The target was Retrotransposon gag domain-containing protein from Austropuccinia psidii MF-1.

Target sequence: MDIQNESLSSEKEALKQLPEPSSWPKFSRTGEYDHMELIDYIYGLFIYVPSISDYWITARLNKAFKGHASIWYTKMKQIHGRRNWPWWKSEIIKEDSKGTWI

Starting antibody Fv, with heavy (HC) and light (LC) chains each numbered sequentially: VH: QVQLLQSGAELVRPGSSVKISCKASGYLRRWDFIHWVKQRPGQGLEWIGQISASGRLLHYNGNFRDKATLTADKSSSTAYMHLSSLTSEDSAVYFCARATRERPYMYYWGQGTLVTVSA VL: DIQMTQSPASLSVSVGETVTITCRASENISDYFIWYQQKQGKSPQLLVYAASNLVDGVPSRFSGSGSGTQYSLKINSLQSEDFGSYYCQHYFNIPITFGAGTKLEIK

Predicted structure:
Amino acid sequence: MDIQNESLSSEKEALKQLPEPSSWPKFSRTGEYDHMELIDYIYGLFIYVPSISDYWITARLNKAFKGHASIWYTKMKQIHGRRNWPWWKSEIIKEDSKGTWI
Amino acid sequence: QVQLLQSGAELVRPGSSVKISCKASGYLRRWDFIHWVKQRPGQGLEWIGQISASGRLLHYNGNFRDKATLTADKSSSTAYMHLSSLTSEDSAVYFCARATRERPYMYYWGQGTLVTVSA
Amino acid sequence: DIQMTQSPASLSVSVGETVTITCRASENISDYFIWYQQKQGKSPQLLVYAASNLVDGVPSRFSGSGSGTQYSLKINSLQSEDFGSYYCQHYFNIPITFGAGTKLEIK
């Protein structure tokens, strides 16, 4: 039996209070919801429930992409594995400056 | 330096509504939050809710879900709270407060807005 | 919801005394905890964040301590400008809740 600790319980409670990941606004390379709005939304989640861990957000980050951006996200995750939010933010900004999202 | 400036005092009748503004000086980032807090005369503090500057993240205290409506206008760096169906129990000072990524708690406070509901 | 039980409700003390105000959270809040001071007619002013970190400009006679569910604010060598109301608050999750407050009166 794993030891239940304050960290594990805190993360479970924090996840209940986030907007459901399936309901997160989804970024694609088109439309008014641009890459900076995506970045702003994800930062907002860390402020919304301050006790939330980086991993719980980034593990579900696929829920914030659609279309060609989702394809890009999947490739990046396959190539680079688990990364924290500062890394993803940097890659999102970099990819948008290229204008490709492929 | 002044961080948040709230609209002036309101004297209103029961059953009416009021809209309080909270303007941030300088720059309000999209991920900043504005919180709203109620304080009745001689009483403690009660959290009403929070809204992100983008308006996309919003949560109400359940006690205020049918009373308060929070909105934000990022272009003017202003948040608003609309209070509806006013009664004497809504007579209070209402504060706004700002949380940032660096300070994810109510660090910067407005001066407060007195709302008096009187027949 | 996390309840914050603050005590005492009021104190009447003399300048130079040491006072301690306590706050108990109904659940572990992992130091996501704040103390405020509020002067009559003014907005709350943040004194301590993350349970023990003193805000810049707050006199060193103030100190916050505690962990888990039990937290305290200590004021050493009380000064006349320290009178007012004190509130605890958690920021662990939503909804955010406050303690009922402690009114500190100078005798």

All structures and binding outcomes here were predicted by computation, not measured in a laboratory.

The variant with HC Leu57Pro, HC Pro104Ile and LC Ile94Thr was set against the starting design, and its predicted binding was inferior. HC Leu57 had nestled among target Pro19, Tyr41, Gly44, Leu45 and Tyr48. Proline would probably fill that largely hydrophobic patch poorly and restrict the loop, but no reliable pose emerged, and the other changes could have contributed.

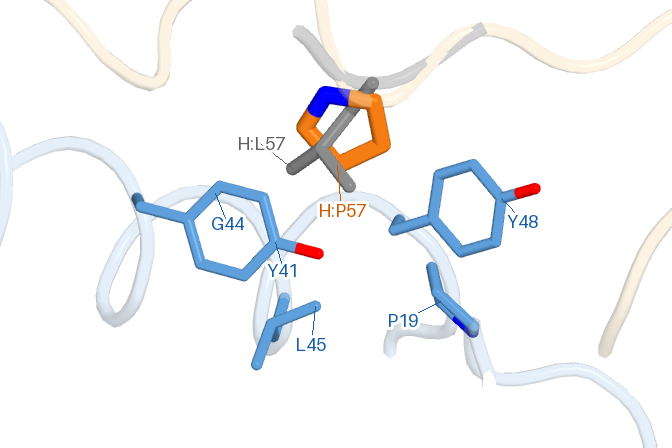
HC Leu57Pro overlaid on the earlier pose near target Tyr41, Leu45 and Tyr48, with the old side chain gray, the new one orange and target residues blue. Here and below, any dashes link polar atoms that lie close in one sampled model; the text counts only contacts that most of the models share.

After HC Pro104Met and LC Ile94Leu, computed binding was worse than that of the incumbent, still the starting design. HC Pro104 had rested on target Pro50, and LC Ile94 on target Gln17 and Tyr48. The variant could not be placed with confidence. Both replacements were hydrophobic, so shape or loop stiffness may have mattered.

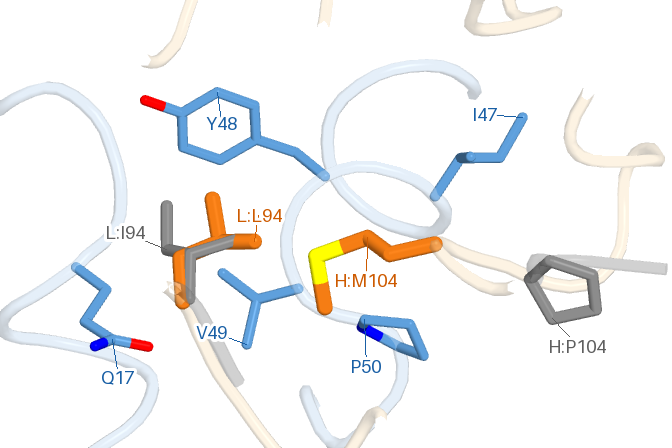
LC Ile94Leu and HC Pro104Met on the earlier pose, near target Gln17, Tyr48 and Pro50.

The HC Trp31Ser, HC Gln50Phe and HC Leu58Asp variant was predicted to gain a great deal of affinity, and it became the incumbent. The small serine kept tryptophan's contacts with target Asp40 and Tyr43 but released Ile47, which HC Pro104 now touched. The phenylalanine traded a hydrogen bond to the backbone of target Tyr48 for packing against that residue, while HC 58 kept its own backbone bond to it. Less bulk at HC 31 may have let the loops settle, though no change was tested alone.

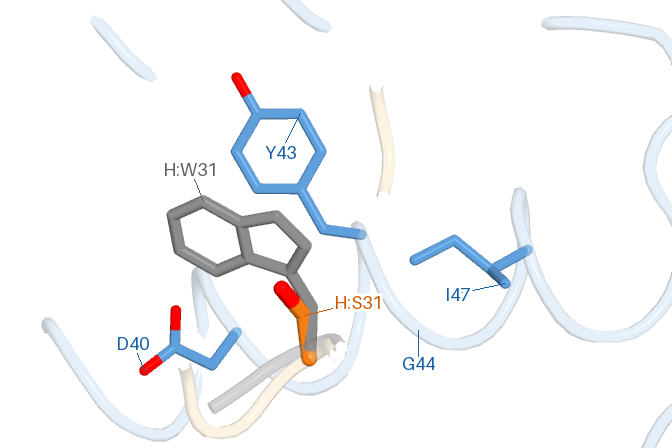
HC Trp31Ser beside target Asp40, Tyr43 and Ile47.

With HC Phe50Tyr and LC Ser30Thr, the incumbent remained by far the better predicted binder. HC Phe50 had leaned on target Tyr48, whereas LC Ser30 had no consistent partner. An extra hydroxyl may have been hard to accommodate at HC 50, but there was no dependable pose to check.

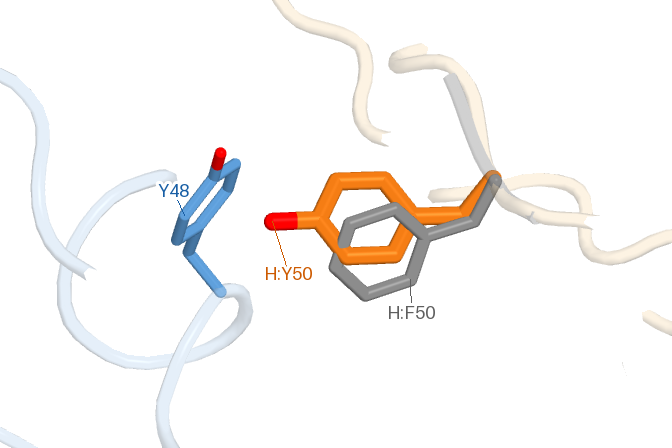
HC Phe50Tyr on the earlier pose, beside target Tyr48.

Next came HC Arg30Tyr and LC Tyr91Arg, and predicted affinity worsened. The new tyrosine touched target Glu37 and Asp40 but could not replace arginine's salt bridge to Glu37, suggesting that this acidic patch preferred a positive partner. LC Arg91 still lay against target Pro50, while HC Pro104 lost touch with target Ile47 and Pro50.

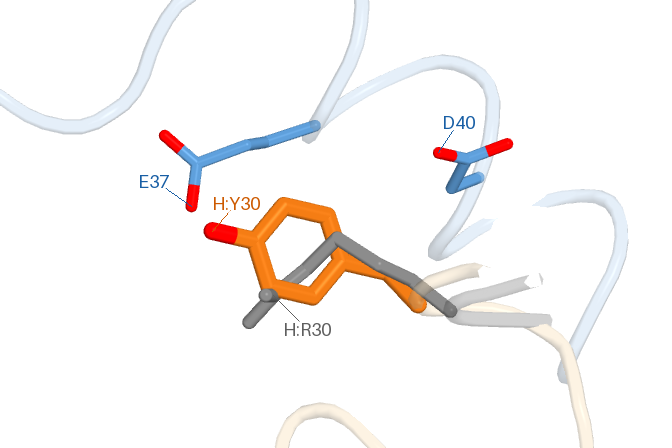
HC Arg30Tyr beside target Glu37 and Asp40.

Introduced together, HC Leu57Tyr, HC Thr100Val and LC Tyr32Asp were a large setback for modelled binding, leaving the pose uncertain. Tyrosine may have crowded the leucine's site around target Gly44, while aspartate removed a ring that had covered target Pro50 and Ser51. HC Thr100 had only grazed target Ile47.

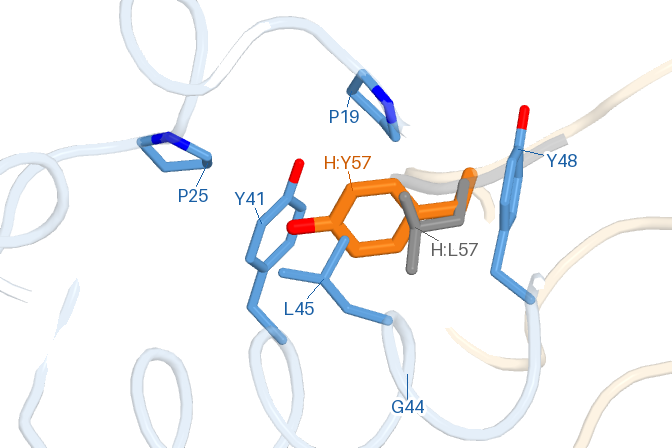
HC Leu57Tyr on the earlier pose, among target Tyr41, Gly44, Leu45 and Tyr48.

Compared with the incumbent, the LC Phe92Tyr and LC Ile94Asn variant had superior predicted binding, and both changes were kept. The tyrosine formed a hydrogen bond to target Ser10. The asparagine gave up isoleucine's packing but bonded to the backbone of target Tyr48, and HC His59 also gained a hydrogen bond to that residue. Together, these polar contacts plausibly outweighed the lost packing.

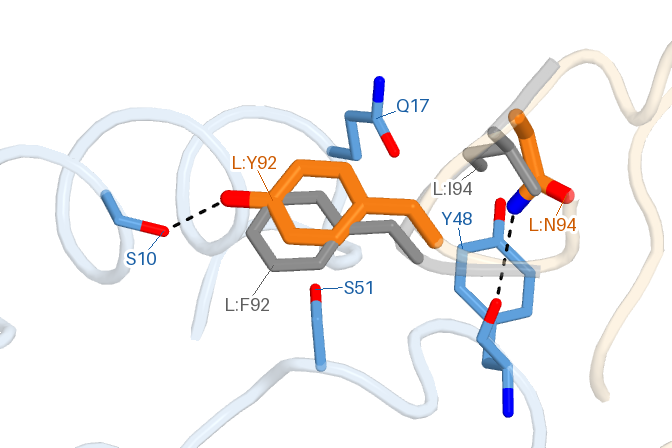
LC Phe92Tyr and LC Ile94Asn with target Ser10, Gln17, Tyr48 and Ser51.

Binding after HC Phe33Thr and HC Asp58Phe was computed to be much worse than the incumbent's. The HC Phe33 ring had spanned target Gly44, Ile47 and Tyr48, a stretch of helix that threonine was probably too small to cover. HC Asp58 had bonded only through its backbone, but without a trustworthy pose its role stayed unclear.

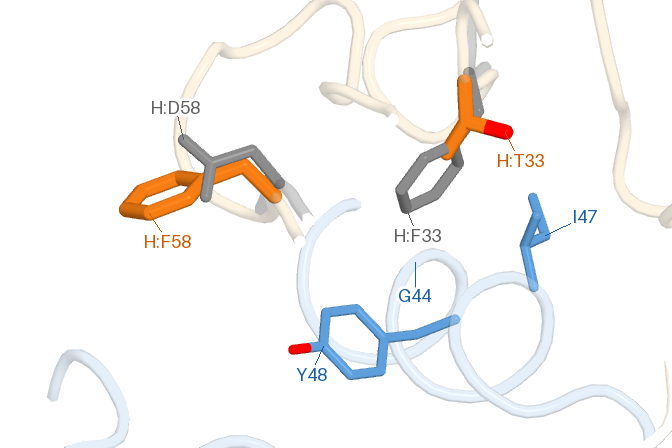
HC Phe33Thr and HC Asp58Phe with target Gly44, Ile47 and Tyr48.

The HC Arg30Lys, HC Asp58Trp and HC Pro104Trp variant was expected to lose affinity heavily. It adopted a different pose, with HC Trp104 on the patch that HC Leu57 had occupied and HC Trp58 against target Asn5, Glu6 and Ser7. The salt bridges from HC 30 to target Glu37 and Asp40 disappeared. The new tryptophan contacts apparently could not make up for the original arrangement.

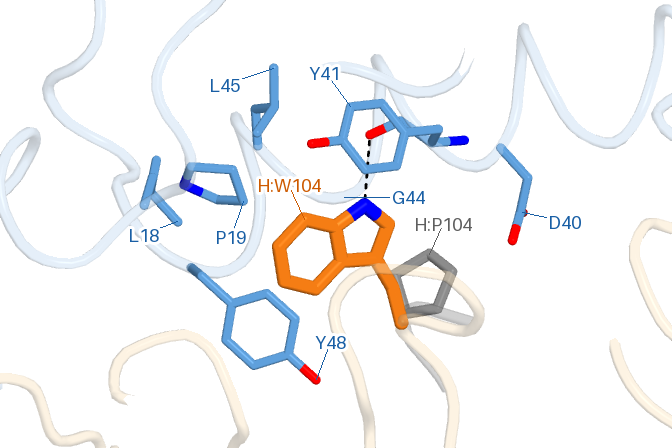
HC Pro104Trp near target Pro19, Tyr41 and Tyr48, with the old binder overlaid on the new pose.

With HC Asp58Ile and LC Asn93Tyr, the incumbent was roughly matched in predicted binding, and neither change was kept. Isoleucine preserved the backbone hydrogen bond to target Tyr48. The tyrosine spread across target Ser10, Glu13, Ala14 and Gln17, where asparagine had touched only Gln17. The contacts did not explain why this broader footprint brought no benefit.

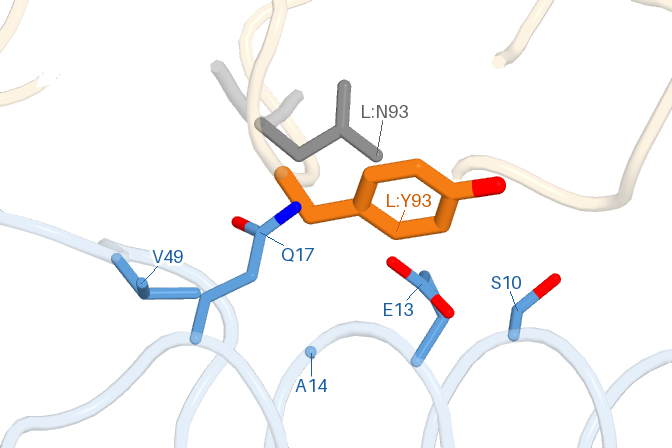
LC Asn93Tyr with target Ser10, Glu13, Ala14 and Gln17.

HC Pro104Trp and LC Tyr92Leu followed, and predicted affinity fell sharply, with no convincing pose. Tryptophan may have been too bulky for the proline's seat on target Ile47, and leucine lacked the hydroxyl to bond with target Ser10.

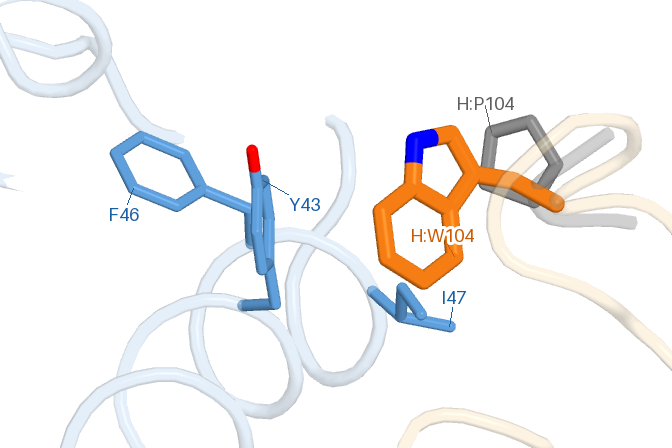
HC Pro104Trp on the earlier pose, near target Tyr43, Phe46 and Ile47.

As a pair, HC Phe50Trp and LC Asn93Pro dealt a major blow to computed binding. The larger ring may have crowded target Tyr48, while proline could have distorted the loop touching target Gln17. The variant's placement was too uncertain to distinguish these possibilities.

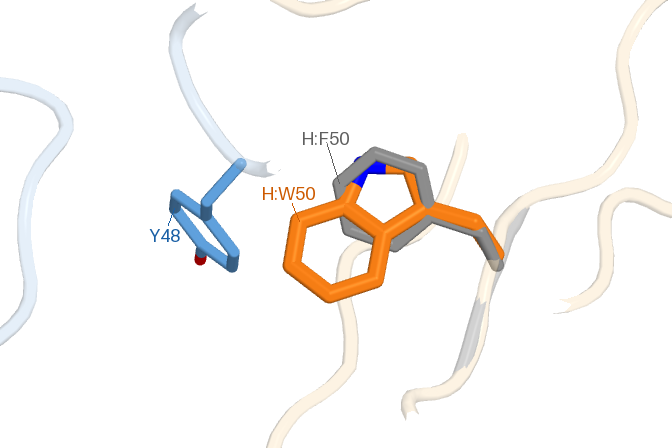
HC Phe50Trp on the earlier pose, beside target Tyr48.

Set against the incumbent, the HC Phe50Thr, LC Tyr32Ser and LC Tyr91Trp variant showed far inferior predicted binding. Both LC tyrosines had pressed on target Pro50, and aromatic faces generally pair well with proline. Shrinking one and enlarging the other may have spoiled that fit, while threonine removed the ring beside target Tyr48. No clear pose was obtained.

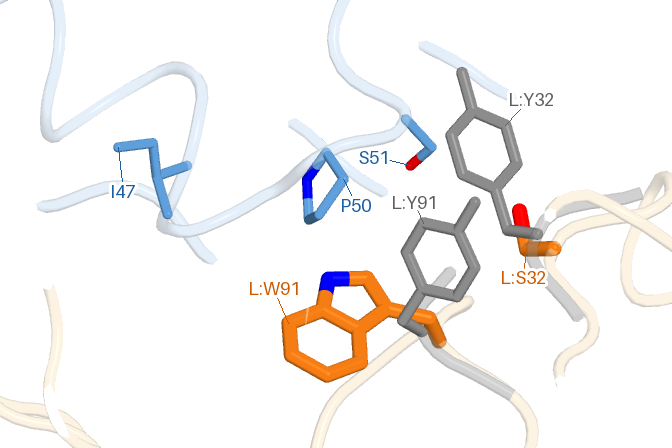
LC Tyr32Ser and LC Tyr91Trp on the earlier pose, near target Ile47, Pro50 and Ser51.

After HC Ser31Gln, HC Arg56Glu and LC Tyr92Glu, modelled binding was much poorer than the incumbent's. HC Arg56 had lain on target Tyr33 and Tyr41 and formed a salt bridge with Glu37, so reversing its charge probably introduced repulsion. The LC glutamate also removed a ring from target Ser51. With the pose unresolved, neither explanation could be confirmed.

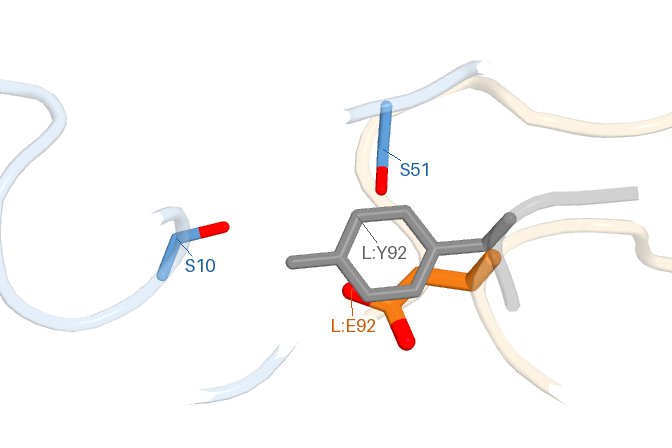
LC Tyr92Glu on the earlier pose, near target Ser10 and Ser51.

The HC Asp58Leu and LC Ile96Trp variant was predicted to lose much of its affinity and had no well-defined pose. Leucine at HC 58 had supported the backbone bond to target Tyr48 in the starting design, which pointed tentatively to the tryptophan. LC Ile96 had made no lasting target contact, but extra bulk there could have displaced neighboring loops.

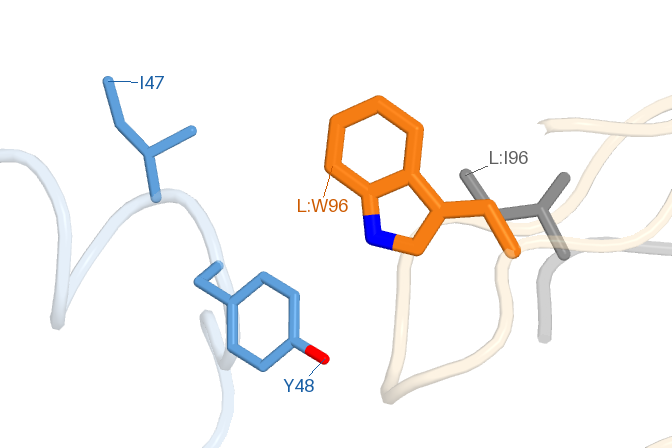
LC Ile96Trp with target Ile47 and Tyr48.

With HC Phe50Gln and LC Tyr92Phe, the incumbent was outperformed in predicted binding, and these two returns to starting residues were carried forward. The glutamine only brushed target Tyr48. The phenylalanine lost the hydrogen bond to target Ser10 but gained a backbone-to-backbone bond with Ser51. Elsewhere, HC Arg101 formed a salt bridge with target Asp40 and HC Arg56 reached target Pro25, while HC His59 lost its bond to target Tyr48. The benefit may have come from small adjustments across the interface.

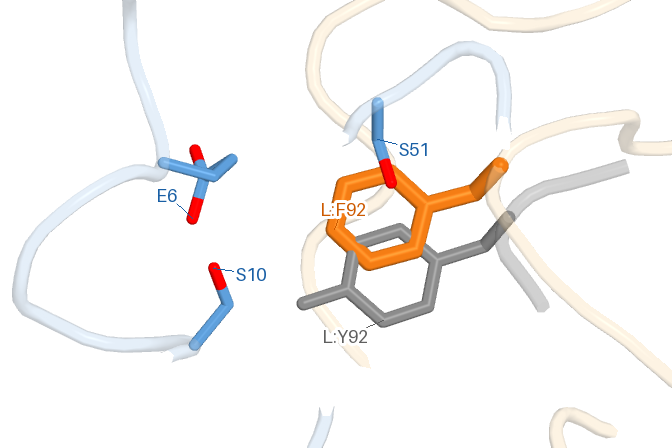
LC Tyr92Phe with target Glu6, Ser10 and Ser51.

Then came HC Arg30Lys, LC Asn28Gln and LC Phe92Arg, and computed affinity dropped steeply, without a credible pose. Lysine kept the charge but perhaps not arginine's reach across target Glu37 and Asp40. The new LC arginine may have disturbed the pairing with target Ser51, whereas LC Asn28 had scarcely met target Glu6.

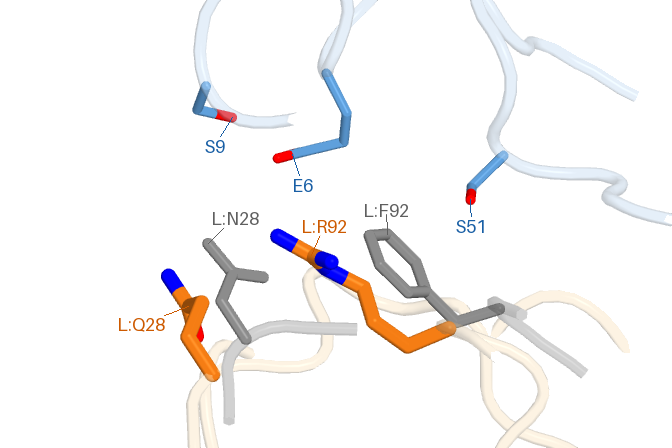
LC Phe92Arg and LC Asn28Gln on the earlier pose, near target Glu6, Ser9 and Ser51.

Introduced into the incumbent, HC Phe33Trp and LC Ser30Tyr were a severe setback for predicted binding. Both enlarged residues already touching the target, the first at Gly44, Ile47 and Tyr48 and the second at Glu6. Crowding was a plausible cause, although the variant could not be positioned reliably.

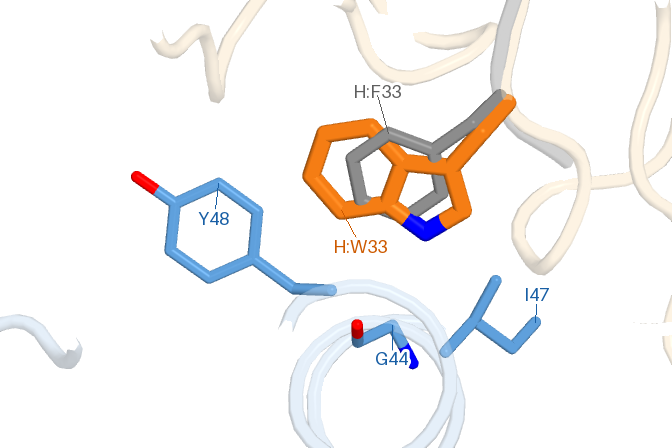
HC Phe33Trp on the earlier pose, near target Gly44, Ile47 and Tyr48.

The best design overall carried HC Trp31Ser, HC Leu58Asp and LC Ile94Asn. It had a confidently modelled interface and was predicted to bind far better than the start.

Final sequence: VH: QVQLLQSGAELVRPGSSVKISCKASGYLRRSDFIHWVKQRPGQGLEWIGQISASGRLDHYNGNFRDKATLTADKSSSTAYMHLSSLTSEDSAVYFCARATRERPYMYYWGQGTLVTVSA VL: DIQMTQSPASLSVSVGETVTITCRASENISDYFIWYQQKQGKSPQLLVYAASNLVDGVPSRFSGSGSGTQYSLKINSLQSEDFGSYYCQHYFNNPITFGAGTKLEIK

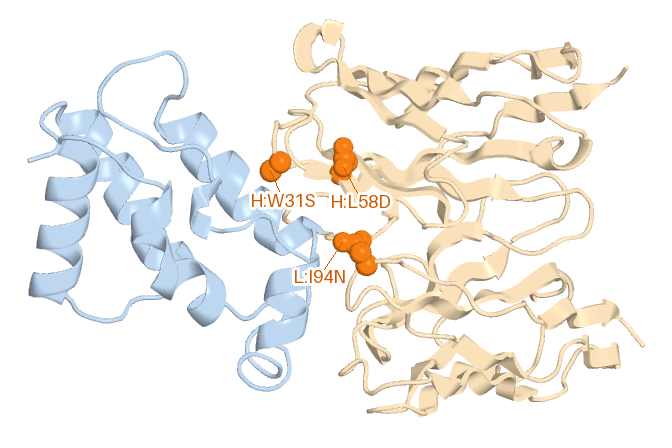
The whole final complex, with the target pale blue, the binder pale orange and side chains that differ from the start as orange spheres.

The predictions favored closely fitted hydrophobic side chains along the target helix from Tyr41 to Tyr48, namely HC Phe33, Leu57 and Pro104. Around them, they favored arginines at HC 30 and 101 facing target Asp40, another at HC 56 lying on target Tyr33 and Tyr41, and a small serine at HC 31. Aromatic rings at LC 32, 91 and 92 covered target Pro50 and Ser51, while a polar asparagine at LC 94 and the backbone of HC 58 hydrogen-bonded to target Tyr48.

The predictions disfavored variants that replaced HC Arg30 or Arg56, resized HC Phe33 or Leu57, removed the rings around target Pro50, or put tryptophan at HC 50, HC 104 or LC 96. Because changes always came in groups, these preferences remained inferences, but fit and charge pairing appeared to matter more than added bulk.